The target was an FCD domain-containing protein from Streptomycetaceae.

Target sequence: MRATLESAAAKLAAERRTEKDLKQLDALLLRREEAWESGEAESFVTADATFHLAVVGASHNEVMTAMYADLGELLRDALRADVGAELTPGAHMDHTRLVDAIRTGDTEAAAREAASYPFQCRPGRPGIGIG

Starting minibinder sequence: SILADIFLLYQFFIKILLSLIFGKDVKKLILEYYDKNGTYKEVEVDPSDTEEIKEVVDKYIKDMKLSKKFADKMKSWADLLVKQYQ

Computed backbone of the complex, before any changes:
């Protein structure tokens, strides 16, 4: 669902990102890792969502950013998905390749990496891949 | 269900958005969906035409019987899209 929009946004981010965007993405990767190490699923889900929203923000497309944020809100409201969630090792997929692709302007790699991440909210669809 | 409605809303609008971002000289986009009764719908839109965008969004809202919440979200996205690309 969100993967198609995020892949398109990652393509644009690779073309349009600023140095400020890259600093933000690097900081949010670190905060995502800290949230993982805390062992609190809600903290990690929030940090992960914040990171992915920043990727979409680096596209500098107001419609994409608004749509992505609104979809996230609608999904959270519909699922009440973060209650009782537990972290699995697969949720800790490395996202450095996505940031590296955006940094280097590799649009196809950025789109590919953005499409590879599983949706973190519960209840997950059967077959949501952790790749 | 509400999740299915979110998915369909996303699928419909993302096609318009991506045609504007990545489509070169696209003047005709065919949007396909099944309405709430299961009836096949096919609508044609020029994604560069402001009034056609608004018309197909209004038609989709009506055909899918979207709640006010979802209809308002879709209209807000359409307004941003028109502002950004028109």
């Amino acid at each position: 669902m969100r993967a198609t929009l995020e892949s398109a946004a990652a393509k644009l981010a690779a073309e349009r990102r600023t140095e400020k965007d890259l600093k933000q993405l690097d900081a949010l990767l670190l905060r995502r890792e800290e949230a993982w190490e805390s062992g609190e699923a809600e903290s990690f889900v929030t940090a992960d969502a914040t990171f992915h929203l920043a990727v979409v923000g680096a596209s500098h497309n107001e419609v994409m950013t608004a749509m992505y944020a609104d979809l996230g809100e609608l999904l959270r409201d519909a699922l009440r998905a973060d209650v009782g969630a537990e972290l699995t090792p697969g949720a800790h997929m490395d996202h450095t390749r996505l940031v590296d692709a955006i940094r280097t302007g590799d649009t196809e790699a950025a789109a590919r990496e953005a499409a590879s991440y599983p949706f973190q909210c519960r209840p997950g669809r059967p077959g949501i891949g952790i790749g | 269900s509400i999740l299915a409605d979110i998915f369909l809303l996303y699928q419909f609008f993302i096609k318009i958005l991506l045609s504007l971002i990545f489509g070169k000289d696209v003047k005709k986009l065919i949007l396909e969906y099944y309405d709430k009764n299961g009836t096949y719908k096919e609508v044609e839109v020029d994604p560069s035409d402001t009034e056609e965008i608004k018309e197909v969004v209004d038609k989709y809202i009506k055909d899918m019987k979207l709640s006010k919440k979802f209809a308002d979200k879709m209209k807000s996205w359409a307004d941003l899209l028109v502002k950004q690309y028109q």

All structures and outcomes here came from computation, and no affinity was measured.

On the first prediction, Ile6→Met + Phe22→Asn made binding essentially no different. In the binder's first helix, Met6 kept isoleucine's contact with target Leu74 and exchanged Leu75 for Leu71, while Asn22 gave up the ring's packing against target Ala8 and Lys11. The starting design remained the baseline, the best design so far, on which each mutant was built and which only an improvement could displace.

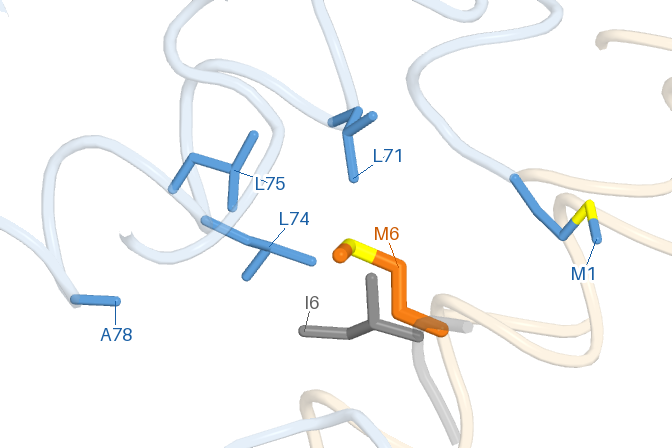
Ile6→Met near target Leu71, Leu74 and Leu75, with the old side chain gray, the new one orange and target residues blue. In every panel, a dashed line is a polar contact in that particular model; a bond that most other predictions lack is treated as absent in the text.

The thing to know about Leu17→Trp is that it greatly weakened the predicted interaction. Leu17, in the first helix, had rested against target Val63 and Met64, but the mutant could not be placed reliably on the target. The indole was probably too large for that space.

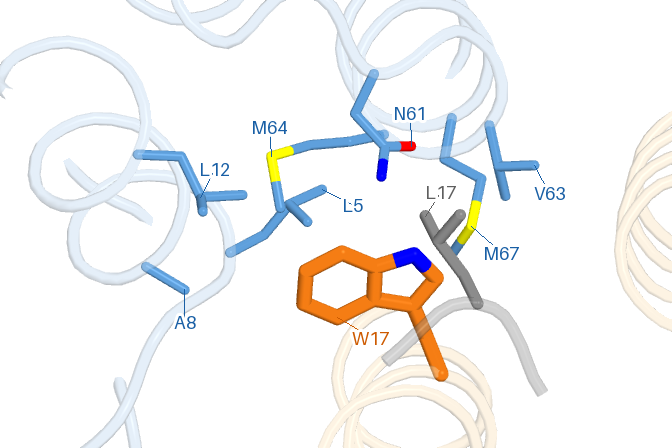
Leu17→Trp beside target Val63, Met64 and Met67.

The modelled grip of the Leu80→Lys + Gln84→Lys mutant neither tightened nor loosened appreciably. In the binder's third helix, position 80 shifted from target Glu62 to Ala66. Gln84 had hydrogen-bonded to target Asn61 and the backbone of Glu62 and Val63; Lys84 lay against these residues and formed a salt bridge with Glu62. That charge pair may have offset the lost bonds, but neither replacement was kept.

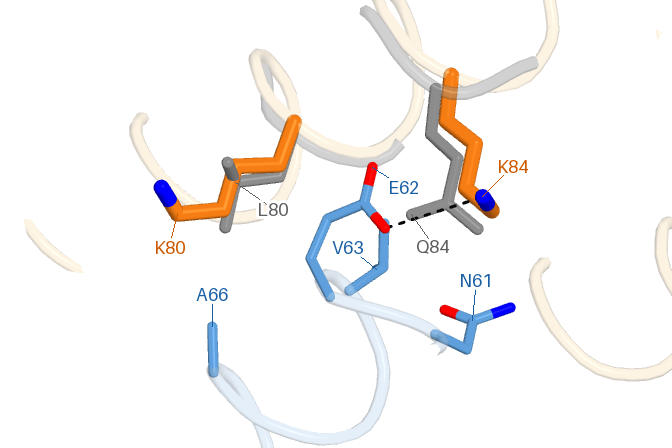
Leu80→Lys + Gln84→Lys with target Asn61, Glu62, Val63 and Ala66.

Against the target, the Leu17→Lys + Leu80→Ile mutant performed far worse than the baseline in the prediction. No dependable bound structure emerged. Putting a charge where Leu17 had met the nonpolar target residues Val63 and Met64 was a plausible cause, although Ile80 could also have contributed.

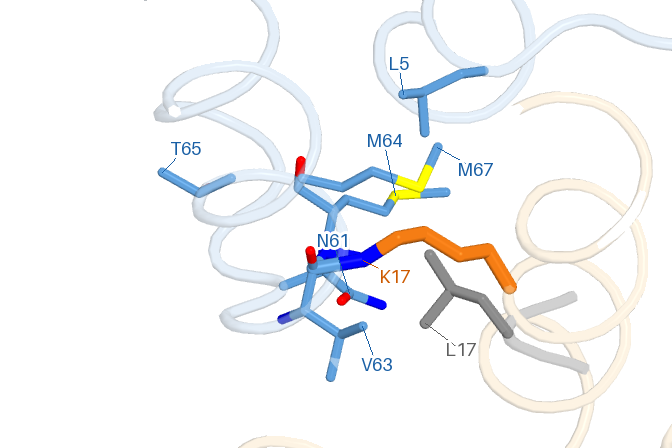
Leu17→Lys near target Asn61, Val63 and Met64.

Predicted binding by the Phe70→Arg mutant trailed that of the baseline. Phe70, in the third helix, had covered target Leu74, whereas arginine found no lasting partner. The binder's neighboring Lys69 also slipped off that leucine, suggesting that this patch needed a nonpolar surface opposite it.

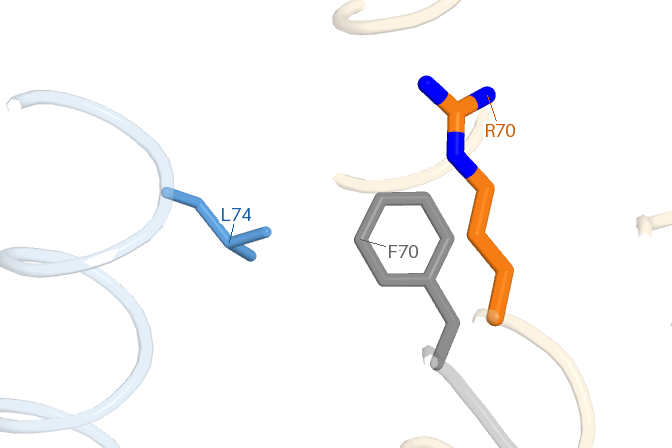
Phe70→Arg opposite target Leu74.

When Leu80→Glu was introduced into the binder, computed binding weakened sharply. Leucine had leaned on target Glu62; glutamate touched target Val63 but brought its negative charge close to that of Glu62. Repulsion between the carboxylates was the likely explanation.

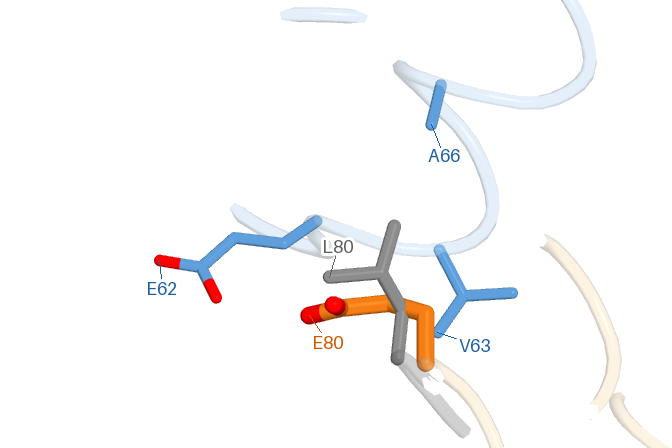
Leu80→Glu with target Glu62, Val63 and Ala66.

As modelled, Tyr10→Phe + Gln84→Leu made binding weaker. Without the tyrosine hydroxyl, position 10 in the first helix lost its hydrogen bonds to the backbone of target Met1 and Leu5. Its ring still touched target Met1 and Leu71 but left Leu5 and Met67. Leu84 retained only packing against target Val63. Both replacements removed hydrogen bonds, so neither could be blamed alone.

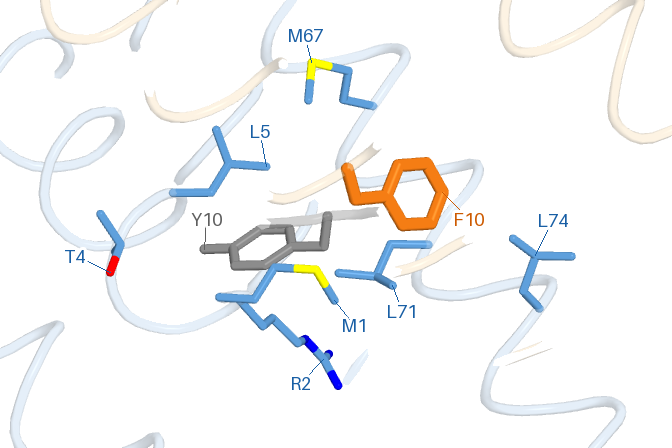
Tyr10→Phe among target Met1, Leu5, Met67 and Leu71.

The main point about Leu18→Pro + Trp77→Phe was that it severely weakened the predicted interaction, leaving no trustworthy model of the complex. Leu18 had only grazed target Thr4, Ala8 and Met64, while Trp77, in the third helix, had lain against target Met67 and Asp70 and hydrogen-bonded to the latter. Proline lacks the backbone amide hydrogen that a helix relies on, so it may have distorted the first helix.

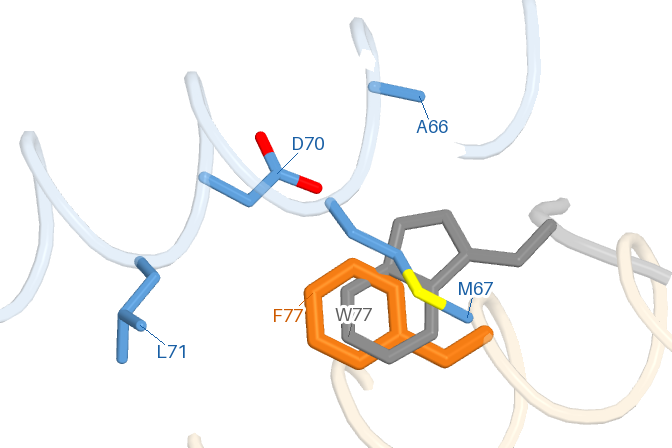
Trp77→Phe beside target Ala66, Met67 and Asp70.

The computed grip of the Leu80→Val mutant loosened. Valine still touched target Glu62 and added Val63, but binder Gln84 lost its hydrogen bond to target Asn61 and its packing on Val63. A short, beta-branched residue suits a helix less well than leucine and may have unsettled this end of the binder.

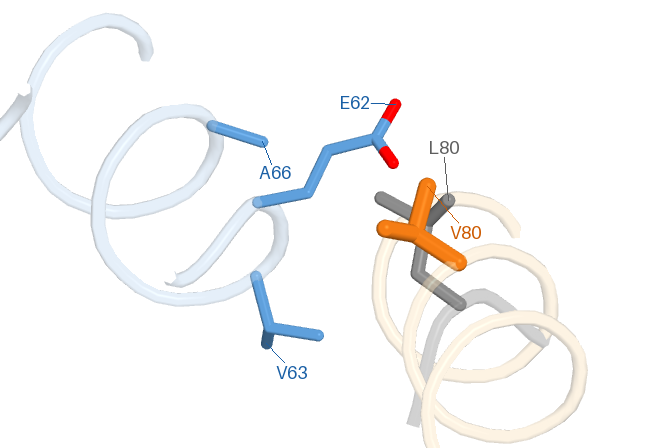
Leu80→Val near target Glu62, Val63 and Ala66.

Against the target, the Ser76→Lys + Trp77→Phe mutant was predicted to perform on par with the baseline. Ser76 had merely brushed target Asp70, and Lys76 made no persistent contact. Phe77 lost the hydrogen bond to Asp70 but packed against target Ala66, Met67 and Asp70. An aromatic ring therefore seemed sufficient here, which pointed toward proline as the problem in Leu18→Pro + Trp77→Phe. The baseline was unchanged.

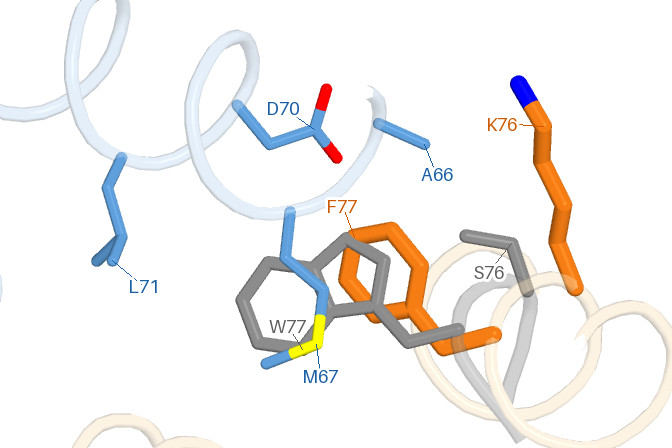
Ser76→Lys + Trp77→Phe with target Ala66, Met67 and Asp70.

Modelled binding by the Leu17→Met mutant fell behind that of the baseline. Methionine preserved the contacts with target Val63 and Met64 and even reached Met67, although binder Lys69 came away from target Leu74. The contacts did not clearly explain the decline; perhaps the flexible chain fitted less snugly than branched leucine.

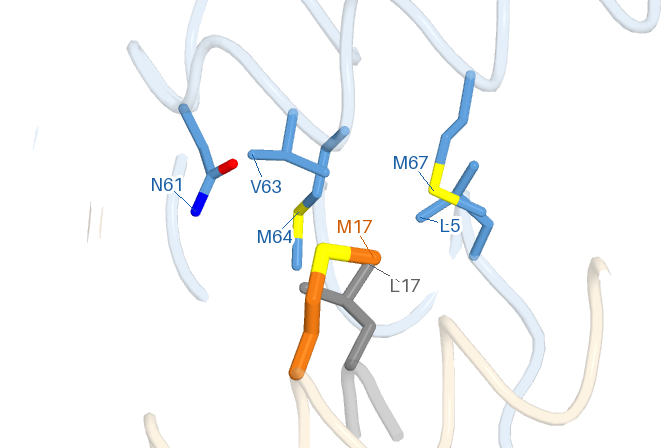
Leu17→Met near target Val63, Met64 and Met67, with the old binder laid onto the new pose.

Once Tyr10→Trp + Leu80→Phe was introduced, predicted binding dropped steeply. Trp10 still packed on target Leu5, Met67 and Leu71, but hydrogen-bonded to the backbone of Met67 instead of Met1 and Leu5. Phe80 moved from target Glu62 to Val63 and Ala66, and binder Gln84 lost its bond to target Asn61. Either larger ring might have shifted how the helices sat.

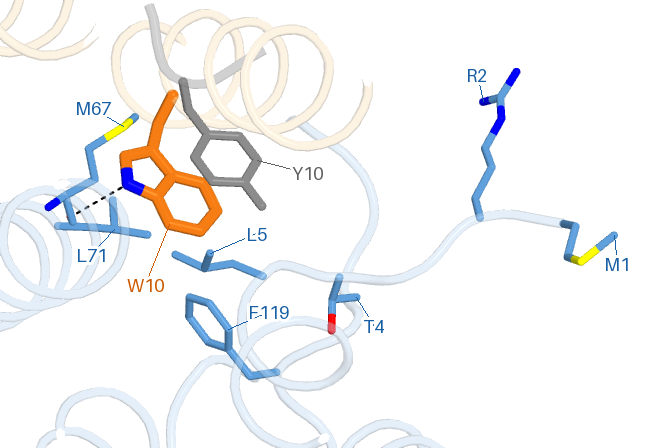
Tyr10→Trp among target Met1, Leu5, Met67 and Leu71.

On this prediction, Tyr10→Lys + Phe13→Tyr made binding much weaker. The original rings, both in the first helix, had shared target Met67, and the mutant's position on the target was uncertain. Trading one ring for a charge and adding a hydroxyl to the other presumably suited this nonpolar surface poorly, though the effects could not be separated.

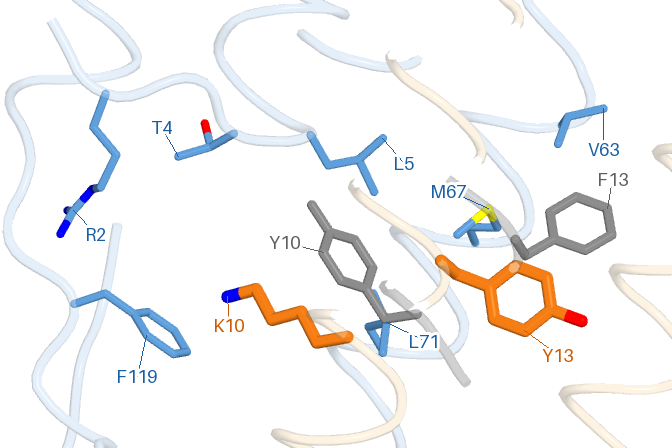
Tyr10→Lys + Phe13→Tyr with target Leu5, Val63, Met67 and Leu71.

The finding for Phe70→Trp was that it left the predicted interaction about the same. Tryptophan maintained the contact with target Leu74 and extended to Asp70, while binder Lys69 left Leu74 and gained a salt bridge to target Glu73. Unlike arginine, another aromatic residue apparently supplied the necessary cover, but it was not carried forward.

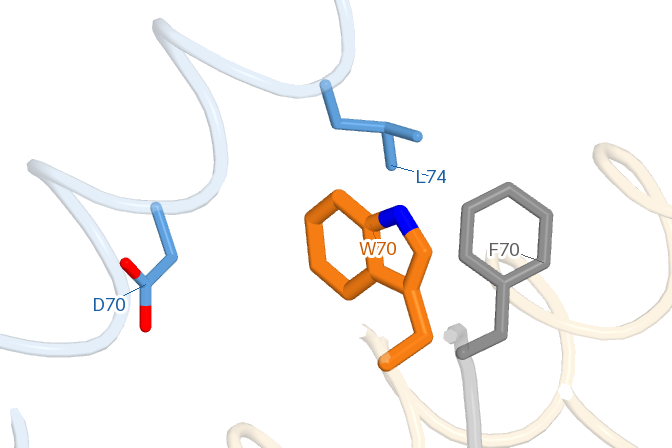
Phe70→Trp beside target Asp70 and Leu74.

The predicted hold of the Ile6→Ala + Leu17→Met mutant on the target slackened. Alanine fell short of target Leu74 and Leu75, which isoleucine had reached, while Met17 stayed against target Val63 and Met64. Because Leu17→Met had been unfavorable alone, the result did not establish any cost for shortening position 6.

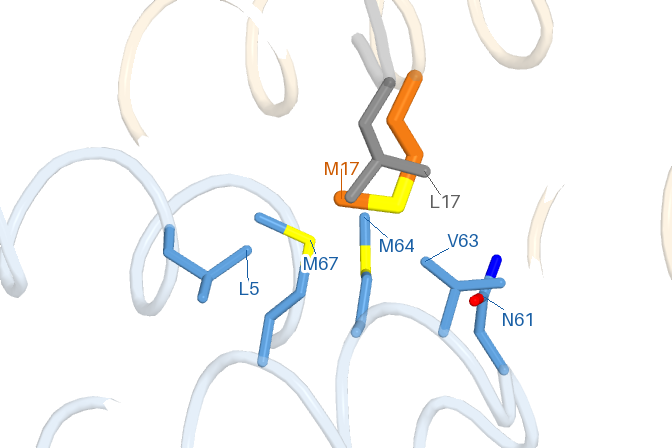
Leu17→Met with target Asn61, Val63 and Met64.

In the model, the Leu17→Tyr + Phe70→Leu mutant performed far worse than the baseline. Tyr17 kept target Val63 and Met64 and added a hydrogen bond to Asn61, and Leu70 still met target Leu74. However, binder Ile21 lost touch with target Leu12. A bulky ring at position 17 may have pushed the helix away, consistent with the tryptophan result, although Leu70 was not tested alone.

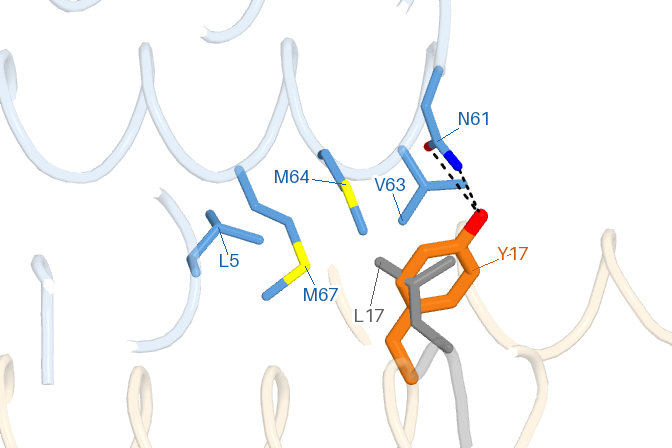
Leu17→Tyr beside target Asn61, Val63 and Met64.

Predicted binding by the Lys69→Arg + Gln84→Lys mutant surpassed that of the baseline. Arg69 preserved lysine's packing on target Leu74 and its salt bridge to Asp77, and its broad guanidinium group also paired with target Glu73. Lys84 again exchanged glutamine's hydrogen bonds for a salt bridge to target Glu62. The third helix thus appeared to match the target's acidic residues better. Gln84→Lys had given no net gain alongside Leu80→Lys, but neither mutant isolated its effect. Both replacements entered the new baseline.

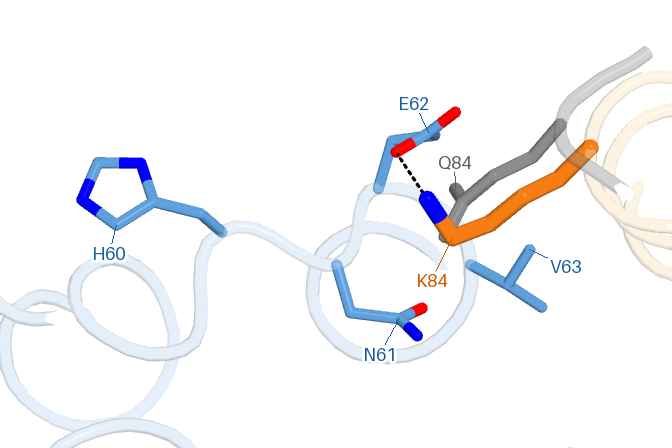
Gln84→Lys with target Asn61, Glu62 and Val63.

When Lys73→His + Tyr85→Asn was introduced into this baseline, computed binding weakened greatly. Lys73, in the third helix, had formed salt bridges with target Asp70 and Glu73, whereas the shorter, mostly neutral histidine only touched target Leu74. Asn85 lost tyrosine's hydrogen bond to target Asn61. Either loss could have mattered, and the pair was discarded.

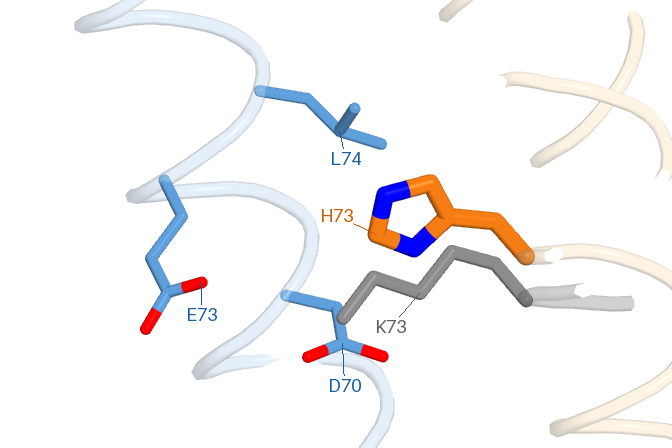
Lys73→His near target Asp70, Glu73 and Leu74.

According to the prediction, Ile14→Glu made binding stronger. Ile14, in the first helix, had packed against target Thr4 and Leu5. Glutamate retained that packing and added a salt bridge to target Arg2 and a hydrogen bond to the backbone of Leu5. These polar contacts apparently outweighed some packing lost by binder Leu3, Ile6 and Tyr10, and the replacement was kept.

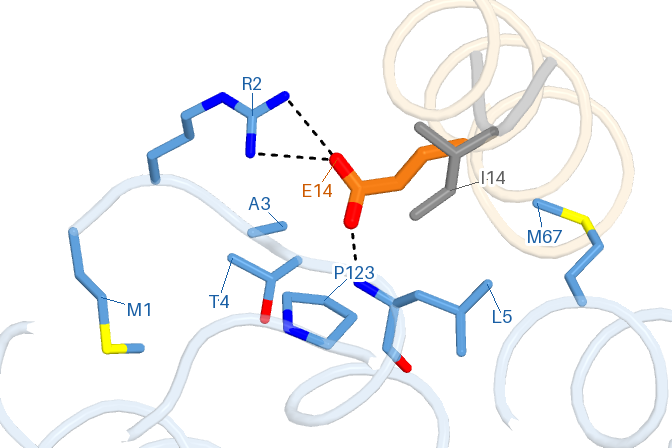
Ile14→Glu beside target Arg2, Thr4 and Leu5.

The best design overall carried Ile14→Glu + Lys69→Arg + Gln84→Lys. It was predicted to bind far better than the starting design, and its interface was modelled with confidence.

Final sequence: SILADIFLLYQFFEKILLSLIFGKDVKKLILEYYDKNGTYKEVEVDPSDTEEIKEVVDKYIKDMKLSKRFADKMKSWADLLVKKYQ

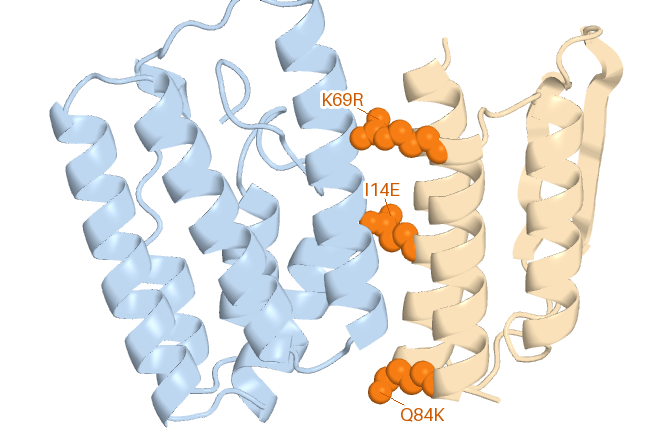
The final complex, with the target pale blue, the binder pale orange and the side chains that differ from the start as orange spheres.

The predictions favored a binder with a closely fitted nonpolar center bordered by complementary charges. In the first helix, that meant Leu17 against target Val63 and Met64, with the rings of Tyr10 and Phe13 over target Met67. In the third, it meant aromatic residues at position 70, facing target Leu74, and position 77, facing target Met67 and Asp70; either phenylalanine or tryptophan appeared acceptable. Positions 6 and 22 seemed more forgiving.

Around this center, the predictions favored glutamate at binder position 14 for target Arg2, and positive side chains at 69, 73 and 84 for target Asp77, Glu73, Asp70 and Glu62, with binder Tyr85 bonding to target Asn61. They disfavored glutamate or valine at position 80, arginine at 70 and every tested departure from Leu17. Proline in the first helix, replacement of Tyr10 and the loss of Lys73 and Tyr85 also looked best avoided, although that evidence came only from paired replacements.